Scientist: The surface this nanobody covers lies on a Thermococcus protein containing a type IV Mrr restriction endonuclease domain.

The target sequence is MVSHLKRSGWTIREVEKNVYKPNGQQLTEIDIIAEKNGRTVYIECKRSFGDIKPKQILTQAEYAKSKGVRKIYMYYSEDVFSPGQHYRVMEAIRNAKSKFGVDVELVQLTSEFN

The starting binder is QVQLQESGGGLVQAGGSLRLSCKASGITVSTAIMTWYRQAPGKERELVALILIRGRTATVDSVKGRFTISRDNVQNTVYLEMNNLKPEDTAVYYCNAFMTRGSLDYWGQGTQVTVSS

In silico complex, binder last:
Amino acid sequence: MVSHLKRSGWTIREVEKNVYKPNGQQLTEIDIIAEKNGRTVYIECKRSFGDIKPKQILTQAEYAKSKGVRKIYMYYSEDVFSPGQHYRVMEAIRNAKSKFGVDVELVQLTSEFN
Amino acid sequence: QVQLQESGGGLVQAGGSLRLSCKASGITVSTAIMTWYRQAPGKERELVALILIRGRTATVDSVKGRFTISRDNVQNTVYLEMNNLKPEDTAVYYCNAFMTRGSLDYWGQGTQVTVSS
């Protein structure tokens, strides 16, 4: 993933960033923080669609808003999911935009990416 | 300017079949996640079937084996083939297009399906 992003013109700022609540408990983890053309984005990588967690989408989107980040890429490789899980992910993406103004874009990786 | 126009609803006897159509304009259906939802009176809207950008489909268990979603990229249209219809399938059926880039969400106006016993 990182090598692909660099070839695509992204500058990698952080990897595996842990974000904590005021009480010290972990709020979320961000896989990659990247920048291109002066804009910072968060990038999350999952093996399959079924590994995407609606709660993680919402917590990352809320944090992103607090940092002026308006874009999250959710990368995944395999189309393994249940219809119910898919629905909850899509609702979380809708809520990320409506509540926090954060665009969560799903991107399926192809064999060419590997 | 995006428009989704559902058609093909109507009244049908239990055990019958219908094909719903969702014709899109202003977007290309092969670039969106296309989904059929339904809403019965007094109930929440529920997922029925979806087709992903790369063509993978999924249906909910209650209609699995009876309903099939498909896509015609030439006609820019998504279909829901509904077979062996039951009274509990009675609802307004909605077409939804979701463009993952920009999180853009578009809805049709709905088409009524009524299944009589």
């Amino acid at each position: 993933m990182v090598s692909h992003l660099k070839r695509s013109g992204w500058t990698i700022r952080e990897v595996e960033k842990n974000v904590y609540k005021p009480n010290g408990q972990q709020l979320t983890e961000i896989d990659i923080i990247a920048e291109k053309n002066g804009r910072t984005v968060y990038i999350e990588c999952k093996r399959s669609f079924g590994d995407i967690k609606p709660k993680q989408i919402l917590t990352q989107a809320e944090y992103a808003k607090s940092k002026g980040v308006r874009k999250i890429y959710m990368y995944y490789s395999e189309d393994v999911f249940s219809p119910g899980q898919h629905y909850r992910v899509m609702e979380a993406i809708r809520n990320a935009k409506s509540k926090f103004g954060v665009d969560v874009e799903l991107v399926q990786l192809t064999s060419e990416f590997n | 300017q995006v428009q989704l126009q559902e058609s093909g609803g109507g009244l049908v006897q239990a055990g019958g079949s219908l094909r719903l159509s969702c014709k899109a304009s202003g977007i290309t259906v092969s670039t969106a996640i296309m989904t059929w939802y339904r809403q019965a009176p007094g109930k929440e809207r529920e997922l029925v079937a979806l087709i992903l950008i790369r063509g993978r489909t999924a249906t909910v268990d209650s209609v699995k084996g009876r309903f099939t979603i498909s896509r015609d990229n030439v006609q820019n249209t998504v279909y829901l083939e509904m077979n062996n219809l039951k009274p509990e399938d009675t609802a307004v059926y909605y077409c939804n297009a979701f463009m993952t880039r920009g999180s853009l969400d578009y809805w049709g106006q709905g088409t009524q399906v009524t299944v009589s016993s």

What does that surface look like?

Colleague: It spans a target helix bearing P83, H86, Y87, M90, I93, R94 and K97, a neighbouring loop with D79 and F81, and a strand running from D103 to L106. The binder's CDR2 meets the loop, its framework meets the helix, and CDR3 reaches both helix and strand. Numbering runs sequentially along each chain, without an antibody scheme. All structures and binding outcomes here are computer predictions, not measurements.

Scientist: Explain briefly how the binder mutations F98G+S103A change binding.

Colleague: They are predicted to erode it severely. In CDR3, F98 rests against target M90 and I93, while S103 hydrogen-bonds to target D103 and V104. The mutant has no reliable pose. Losing the ring, the hydroxyl or both could be responsible.

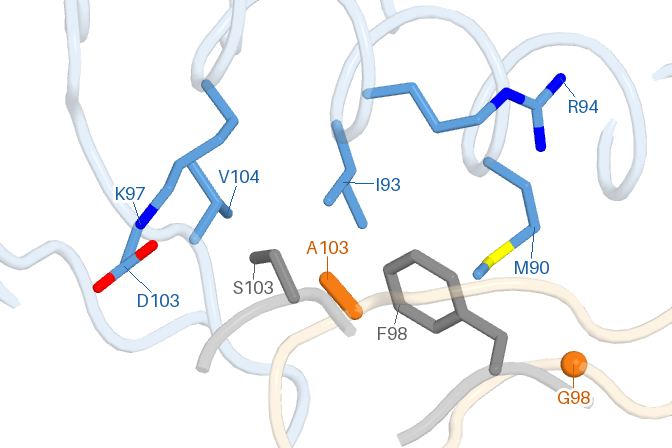
F98G+S103A near target M90, I93, D103 and V104, with old side chains gray, new ones orange and target residues blue. Throughout, dashed lines are the polar contacts of just the one model drawn; the text counts only contacts that most of the models share.

Scientist: Before I put R56N+T59W on the order sheet, does it hurt binding?

Colleague: Yes, predicted binding suffers. R56 in CDR2 hydrogen-bonds to the backbone of target D79 and lies against F81, whereas T59 only grazes target P83. Asparagine may be too short to replace arginine, but the mutant's placement is uncertain and the bulky tryptophan could also matter.

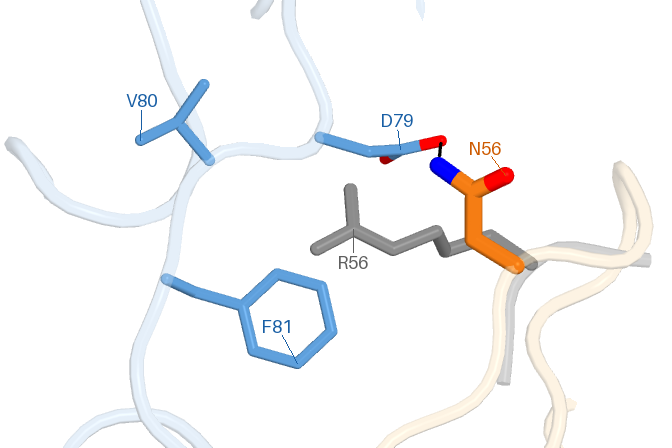
R56N beside target D79, V80 and F81.

Scientist: Does R56L+R101D leave binding better or worse than the running best?

Colleague: Much worse in the prediction, with no dependable pose. Leucine cannot make R56's side-chain hydrogen bond. R101 in CDR3 lies against target E105, so aspartate there plausibly brings like charges together.

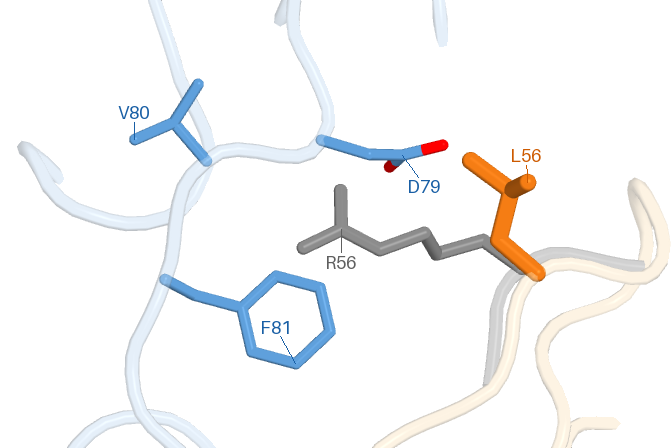
R56L laid onto the earlier design's pose, near target D79 and F81.

Scientist: Were the binder to carry L52R+G102E, how would it fare?

Colleague: Likely better, so this becomes the running best. L52 in CDR2 touches target F81 and H86. Arginine keeps both, reaches target F49, hydrogen-bonds to Y76 and H86, and forms a salt bridge with D79. In CDR3, E102 keeps glycine's backbone bond to target K97, though binder residues 102 and 103 lose their bonds to target D103. The longer reach at 52 may explain the gain, but the mutations aren't separated.

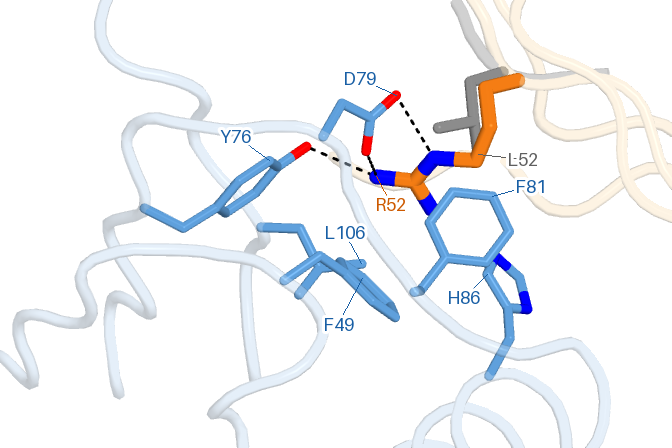
L52R among target F49, Y76, D79, F81 and H86.

Scientist: I33Y+N96Y: keep or toss, binding-wise?

Colleague: Toss; modelled binding worsens. In CDR1, Y33 gains a hydrogen bond to target H86 but gives up isoleucine's contact with M90. In CDR3, Y96 leans on target M90 in place of asparagine's bond to R94. The binder shifts, making new framework contacts but losing its Y37 bond to target R94. Two added rings may crowd the helix.

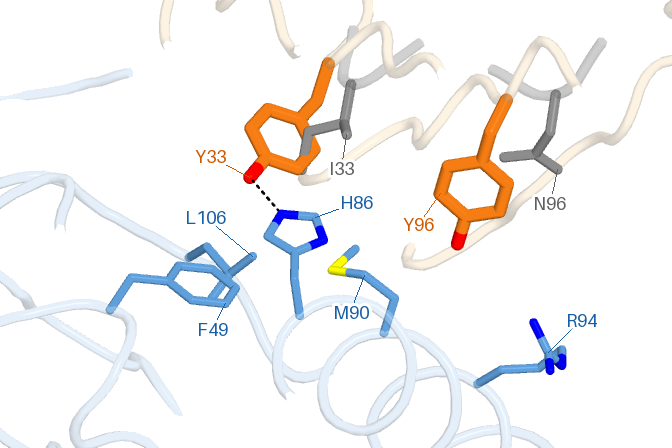
I33Y+N96Y near target H86, M90 and R94.

Scientist: Could you help me understand how T59S+S103F affects recognition of the target?

Colleague: Predicted recognition suffers badly. Position 59 still just brushes target P83. F103 presses against target I93, K97, D103 and V104, but serine's hydrogen bonds disappear, as does the bond from binder Y37 to target R94. I infer that bulk is a poor substitute for a small hydroxyl beside this strand.

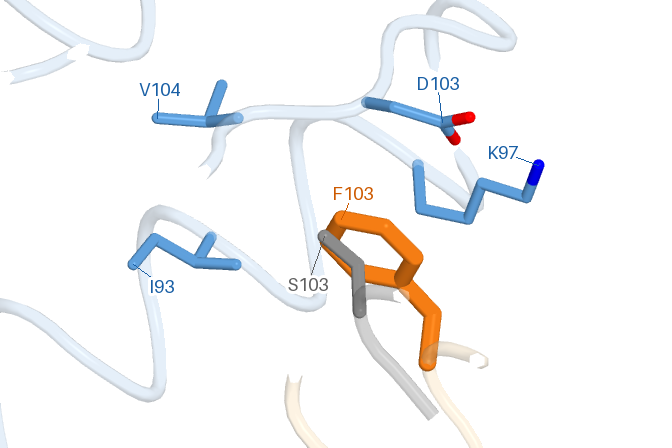
S103F against target I93, K97, D103 and V104.

Scientist: What does R56Q+S103D+L104P do to binding?

Colleague: It sharply weakens predicted binding, leaving no trustworthy pose. Glutamine shortens the side chain that reaches target D79, aspartate puts negative charge near target D103, and proline constrains CDR3 where L104 skims target K97. Any of these could contribute.

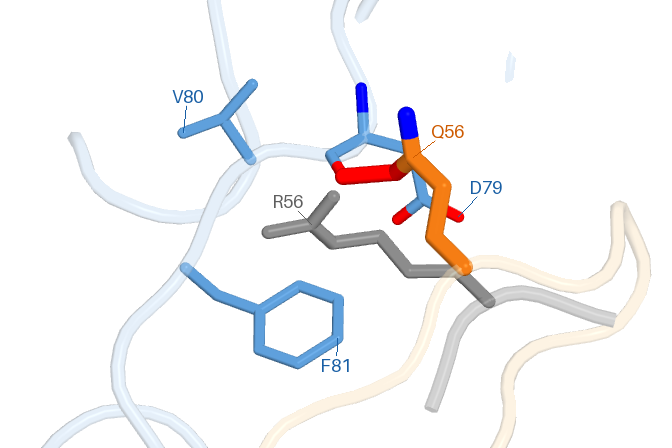
R56Q near target D79, V80 and F81.

Scientist: Before I order R52M+A58V+T59N, does it hurt binding?

Colleague: No, it is predicted to help, and all three join the running best. M52 keeps arginine's packing against target F49, D79, F81 and H86 without the polar bonds, so those appear dispensable. V58 adds target P83 to alanine's contact with F81, while N59 stays peripheral. Binder N96 loses its bond to target R94, but better nonpolar coverage of the loop may outweigh that.

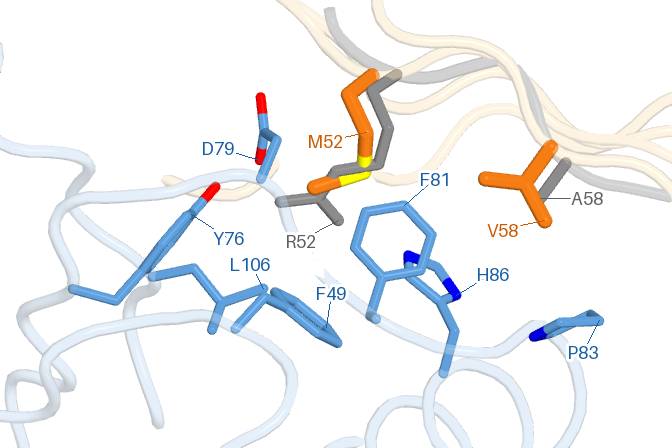
R52M+A58V beside target F49, D79, F81, P83 and H86.

Scientist: Is binding better or worse with L50I+R54F?

Colleague: Neither; predicted binding looks about equal, so the running best stands. In CDR2, I50 keeps leucine's contact with target H86 but drops F81, and F54 keeps arginine's contact with target Q108 but drops T110. Binder Y37 also loses its bond to target R94. These losses don't explain the unchanged outcome.

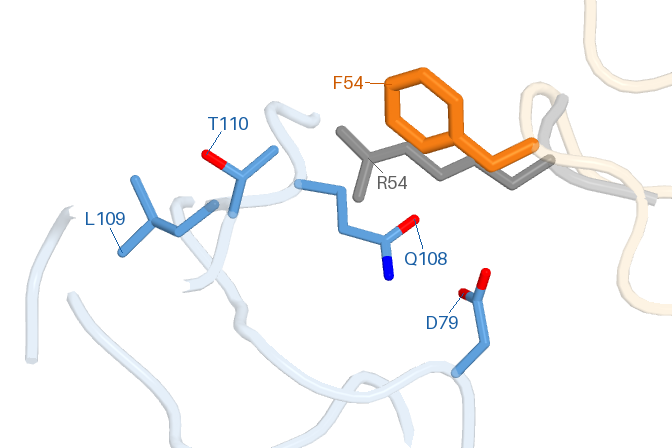
R54F near target Q108 and T110.

Scientist: How would a binder carrying L50S+S103T fare against the running best?

Colleague: Likely better, and both mutations carry forward. S50 gives up leucine's contact with target F81 but hydrogen-bonds to H86. T103 trades serine's bond to the target V104 backbone for bonds to K97 and D103, and nestles against D103, V104 and E105. Binder N96 regains target R94, though E102 loses its bond to target K97. Threonine may fit the strand more snugly while retaining a hydroxyl, but the credit could belong to either mutation.

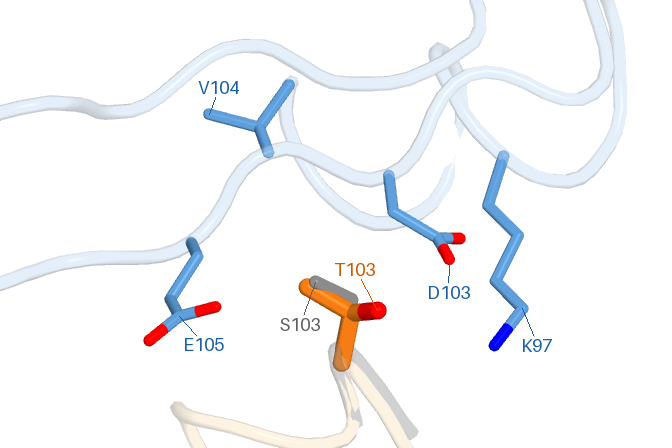
S103T alongside target K97, D103, V104 and E105.

Scientist: Keep or toss T35V+R54N?

Colleague: Toss; computed binding drops steeply. T35 in CDR1 lightly touches target H86, and valine makes no lasting contact. N54 leaves target Q108 and only grazes D79. Binder Y37 loses target R94, and binder M52 loses target D79. Since phenylalanine is tolerated at 54, size may matter more there than positive charge, though T35V clouds the comparison.

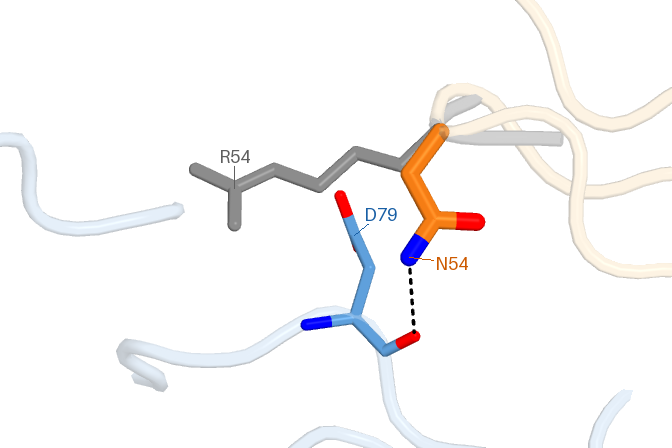
R54N near target D79, with the old binder laid onto the new pose.

Scientist: I wonder how R101K+D105G affects recognition.

Colleague: Recognition declines in the prediction. Lysine keeps the charge but only skims target K71 and E105, where arginine packs against E105. Glycine removes the CDR3 salt bridge from binder D105 to target R94, and binder N96 loses that partner too. Leaving R94 less well paired is a plausible cost.

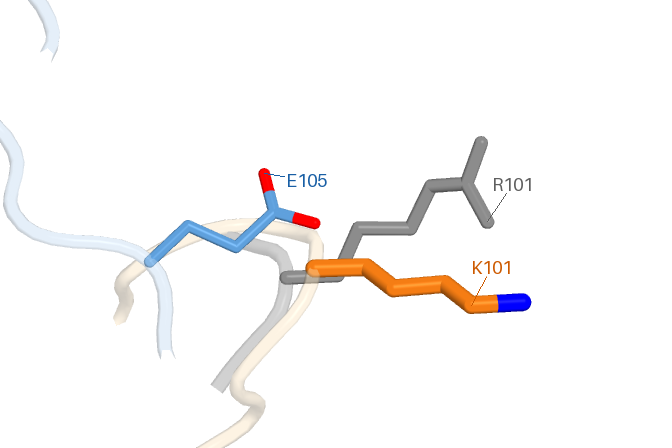
R101K beside target E105.

Scientist: Explain briefly how T100S+L104P changes binding.

Colleague: It erodes predicted binding heavily. T100 in CDR3 sits against target L106, and serine lacks its methyl group. L104 hardly meets target K97, but proline could distort the CDR3 backbone. With no reliable pose, both explanations remain guesses.

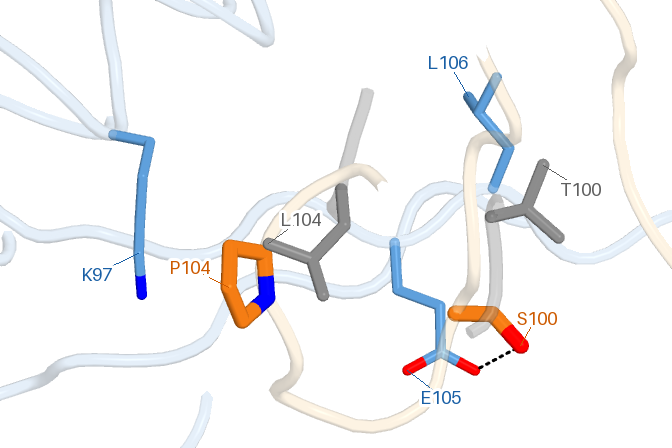
T100S+L104P near target K97, E105 and L106.

Scientist: Before T100R+L104M+D105S goes on the order sheet, does it hurt binding?

Colleague: Yes, predicted binding suffers greatly, and no convincing pose emerges. Arginine puts a long, charged side chain where threonine meets nonpolar target L106, and serine cannot keep the salt bridge to target R94. Methionine at the peripheral position 104 seems milder, though it isn't isolated.

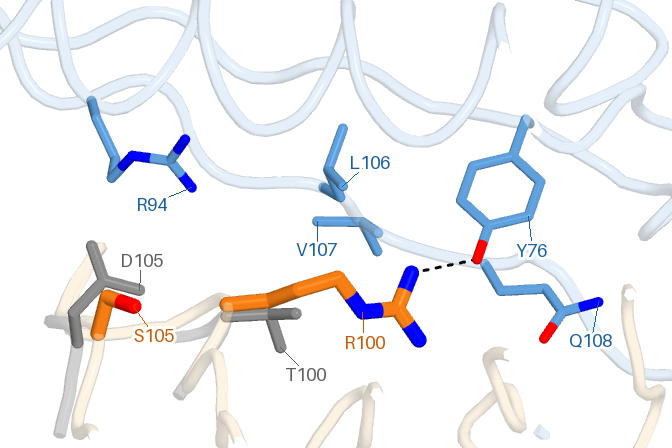
T100R+D105S near target R94, L106 and Q108.

Scientist: Does N59H+N96Y leave binding better or worse than the running best?

Colleague: Far worse by prediction, with the pose unresolved. N59 has only a glancing contact with target P83, while N96 hydrogen-bonds to target R94. Both mutants carrying Y96 do poorly, which suggests that this spot suits a compact polar side chain.

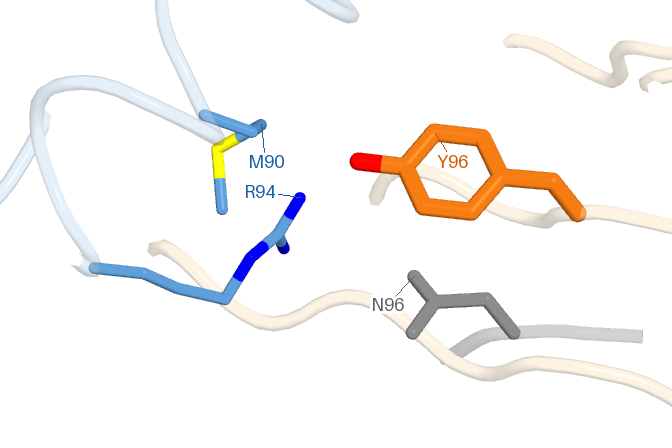
N96Y near target M90 and R94.

Scientist: Were the binder to carry V58A+T103S, how would it fare?

Colleague: Likely worse. Both mutations restore starting residues. A58 keeps target F81 but loses P83. S103 bonds to target K97 and V104 but loses threonine's bond to D103 and its packing on V104 and E105. Binder N96 also releases target R94. At least one of these two branched side chains appears useful.

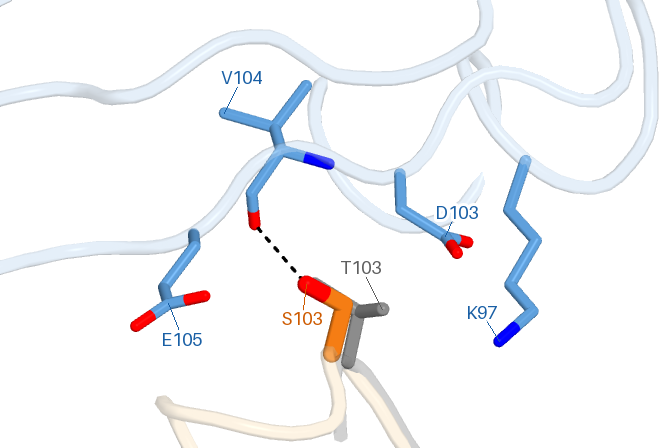
T103S beside target K97, D103, V104 and E105.

Scientist: R54D+R101D: keep or toss?

Colleague: Toss; modelled binding falls sharply, with no credible pose. The arginines lie against target Q108 and E105, respectively. Short, acidic replacements probably lose that reach and may be repelled by target D79 and E105.

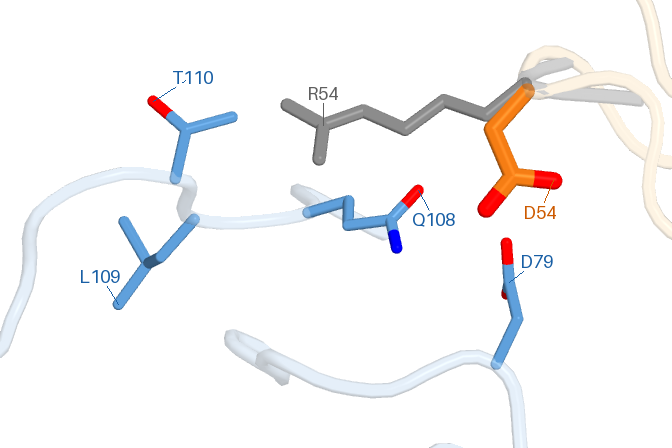
R54D laid onto the earlier design's pose, near target D79, Q108 and T110.

Scientist: Help me understand the effect of I33L+T35Y on recognition.

Colleague: Predicted recognition is much poorer. Both CDR1 positions originally touch the target only lightly. L33 now packs against target M90, and Y35 contacts M90 and hydrogen-bonds to H86. However, binder S50 loses target H86, and binder L47 loses target P83. The tyrosine may be displacing interactions that serve the interface better.

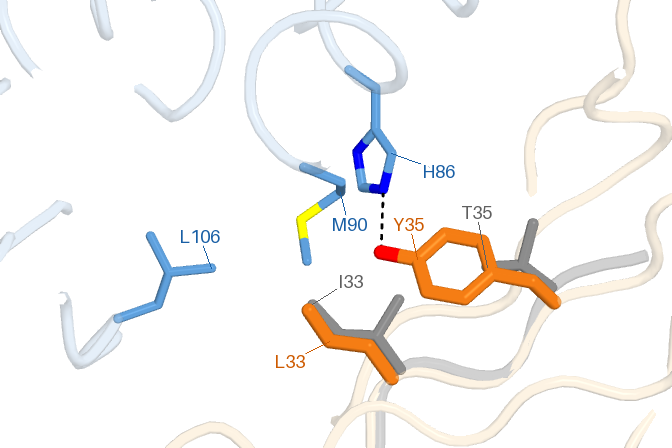
I33L+T35Y near target H86, M90 and L106.

Scientist: How does V58S+E102G change binding?

Colleague: It erodes predicted binding substantially. S58 keeps target F81 but loses valine's contact with P83. Binder L47 also leaves target P83, and binder S50 leaves target H86. Position 102 makes only faint contact either way, though glycine might loosen CDR3. As with alanine, a smaller side chain at 58 seems to leave P83 less well covered.

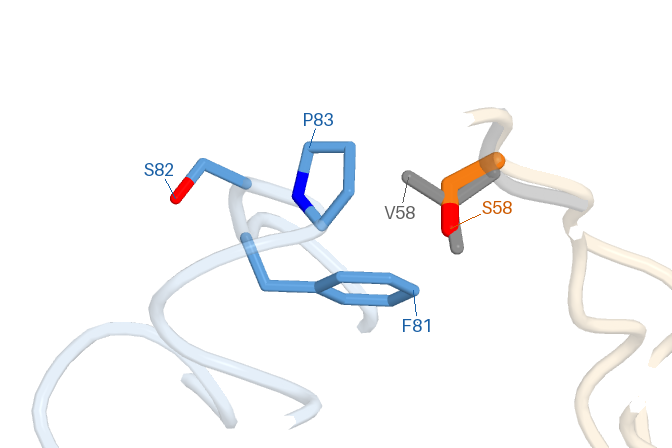
V58S beside target F81, S82 and P83.

Scientist: Which design comes out best overall?

Colleague: The one carrying L50S+L52M+A58V+T59N+G102E+S103T relative to the start. Its predicted binding is far better, and its interface is modelled with confidence.

Its sequence is QVQLQESGGGLVQAGGSLRLSCKASGITVSTAIMTWYRQAPGKERELVASIMIRGRTVNVDSVKGRFTISRDNVQNTVYLEMNNLKPEDTAVYYCNAFMTRETLDYWGQGTQVTVSS

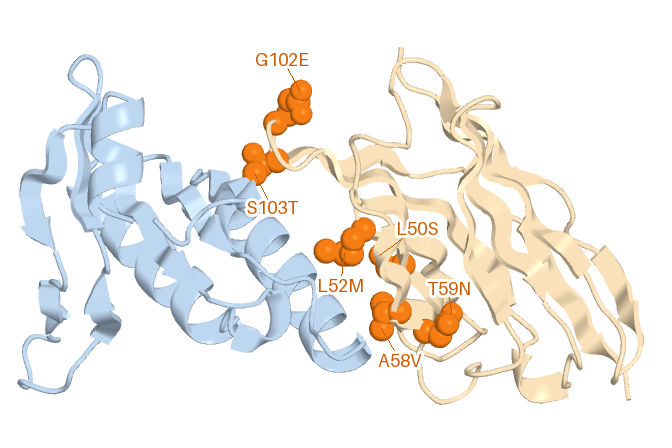
The whole final complex, with the target pale blue, the binder pale orange and side chains that differ from the start as orange spheres.

Scientist: So what does this target want from a binder?

Colleague: The mutations come in groups, so individual preferences are inferences. Around the target's D79 to P83 stretch, the predictions favor a long side chain such as methionine at binder 52, valine at 58 and arginine at 56. Binder 54 seems to need enough size to reach target Q108.

Along the helix, they favor binder S50 bonding to target H86, binder Y37 and L47 covering target Y87, and binder F98 against target M90 and I93. Target R94 is best served by three polar partners, binder Y37, N96 and D105. Along the strand, they favor binder T100 against target L106, binder R101 beside target E105, and a small hydroxyl side chain, preferably threonine, at binder 103.

They argue against new aromatic bulk at binder 33, 35, 96 or 103, acidic residues at 54, 101 or 103, proline at 104, and shortening R56. Added contacts are no guarantee of better predicted binding, especially when existing ones are lost in exchange.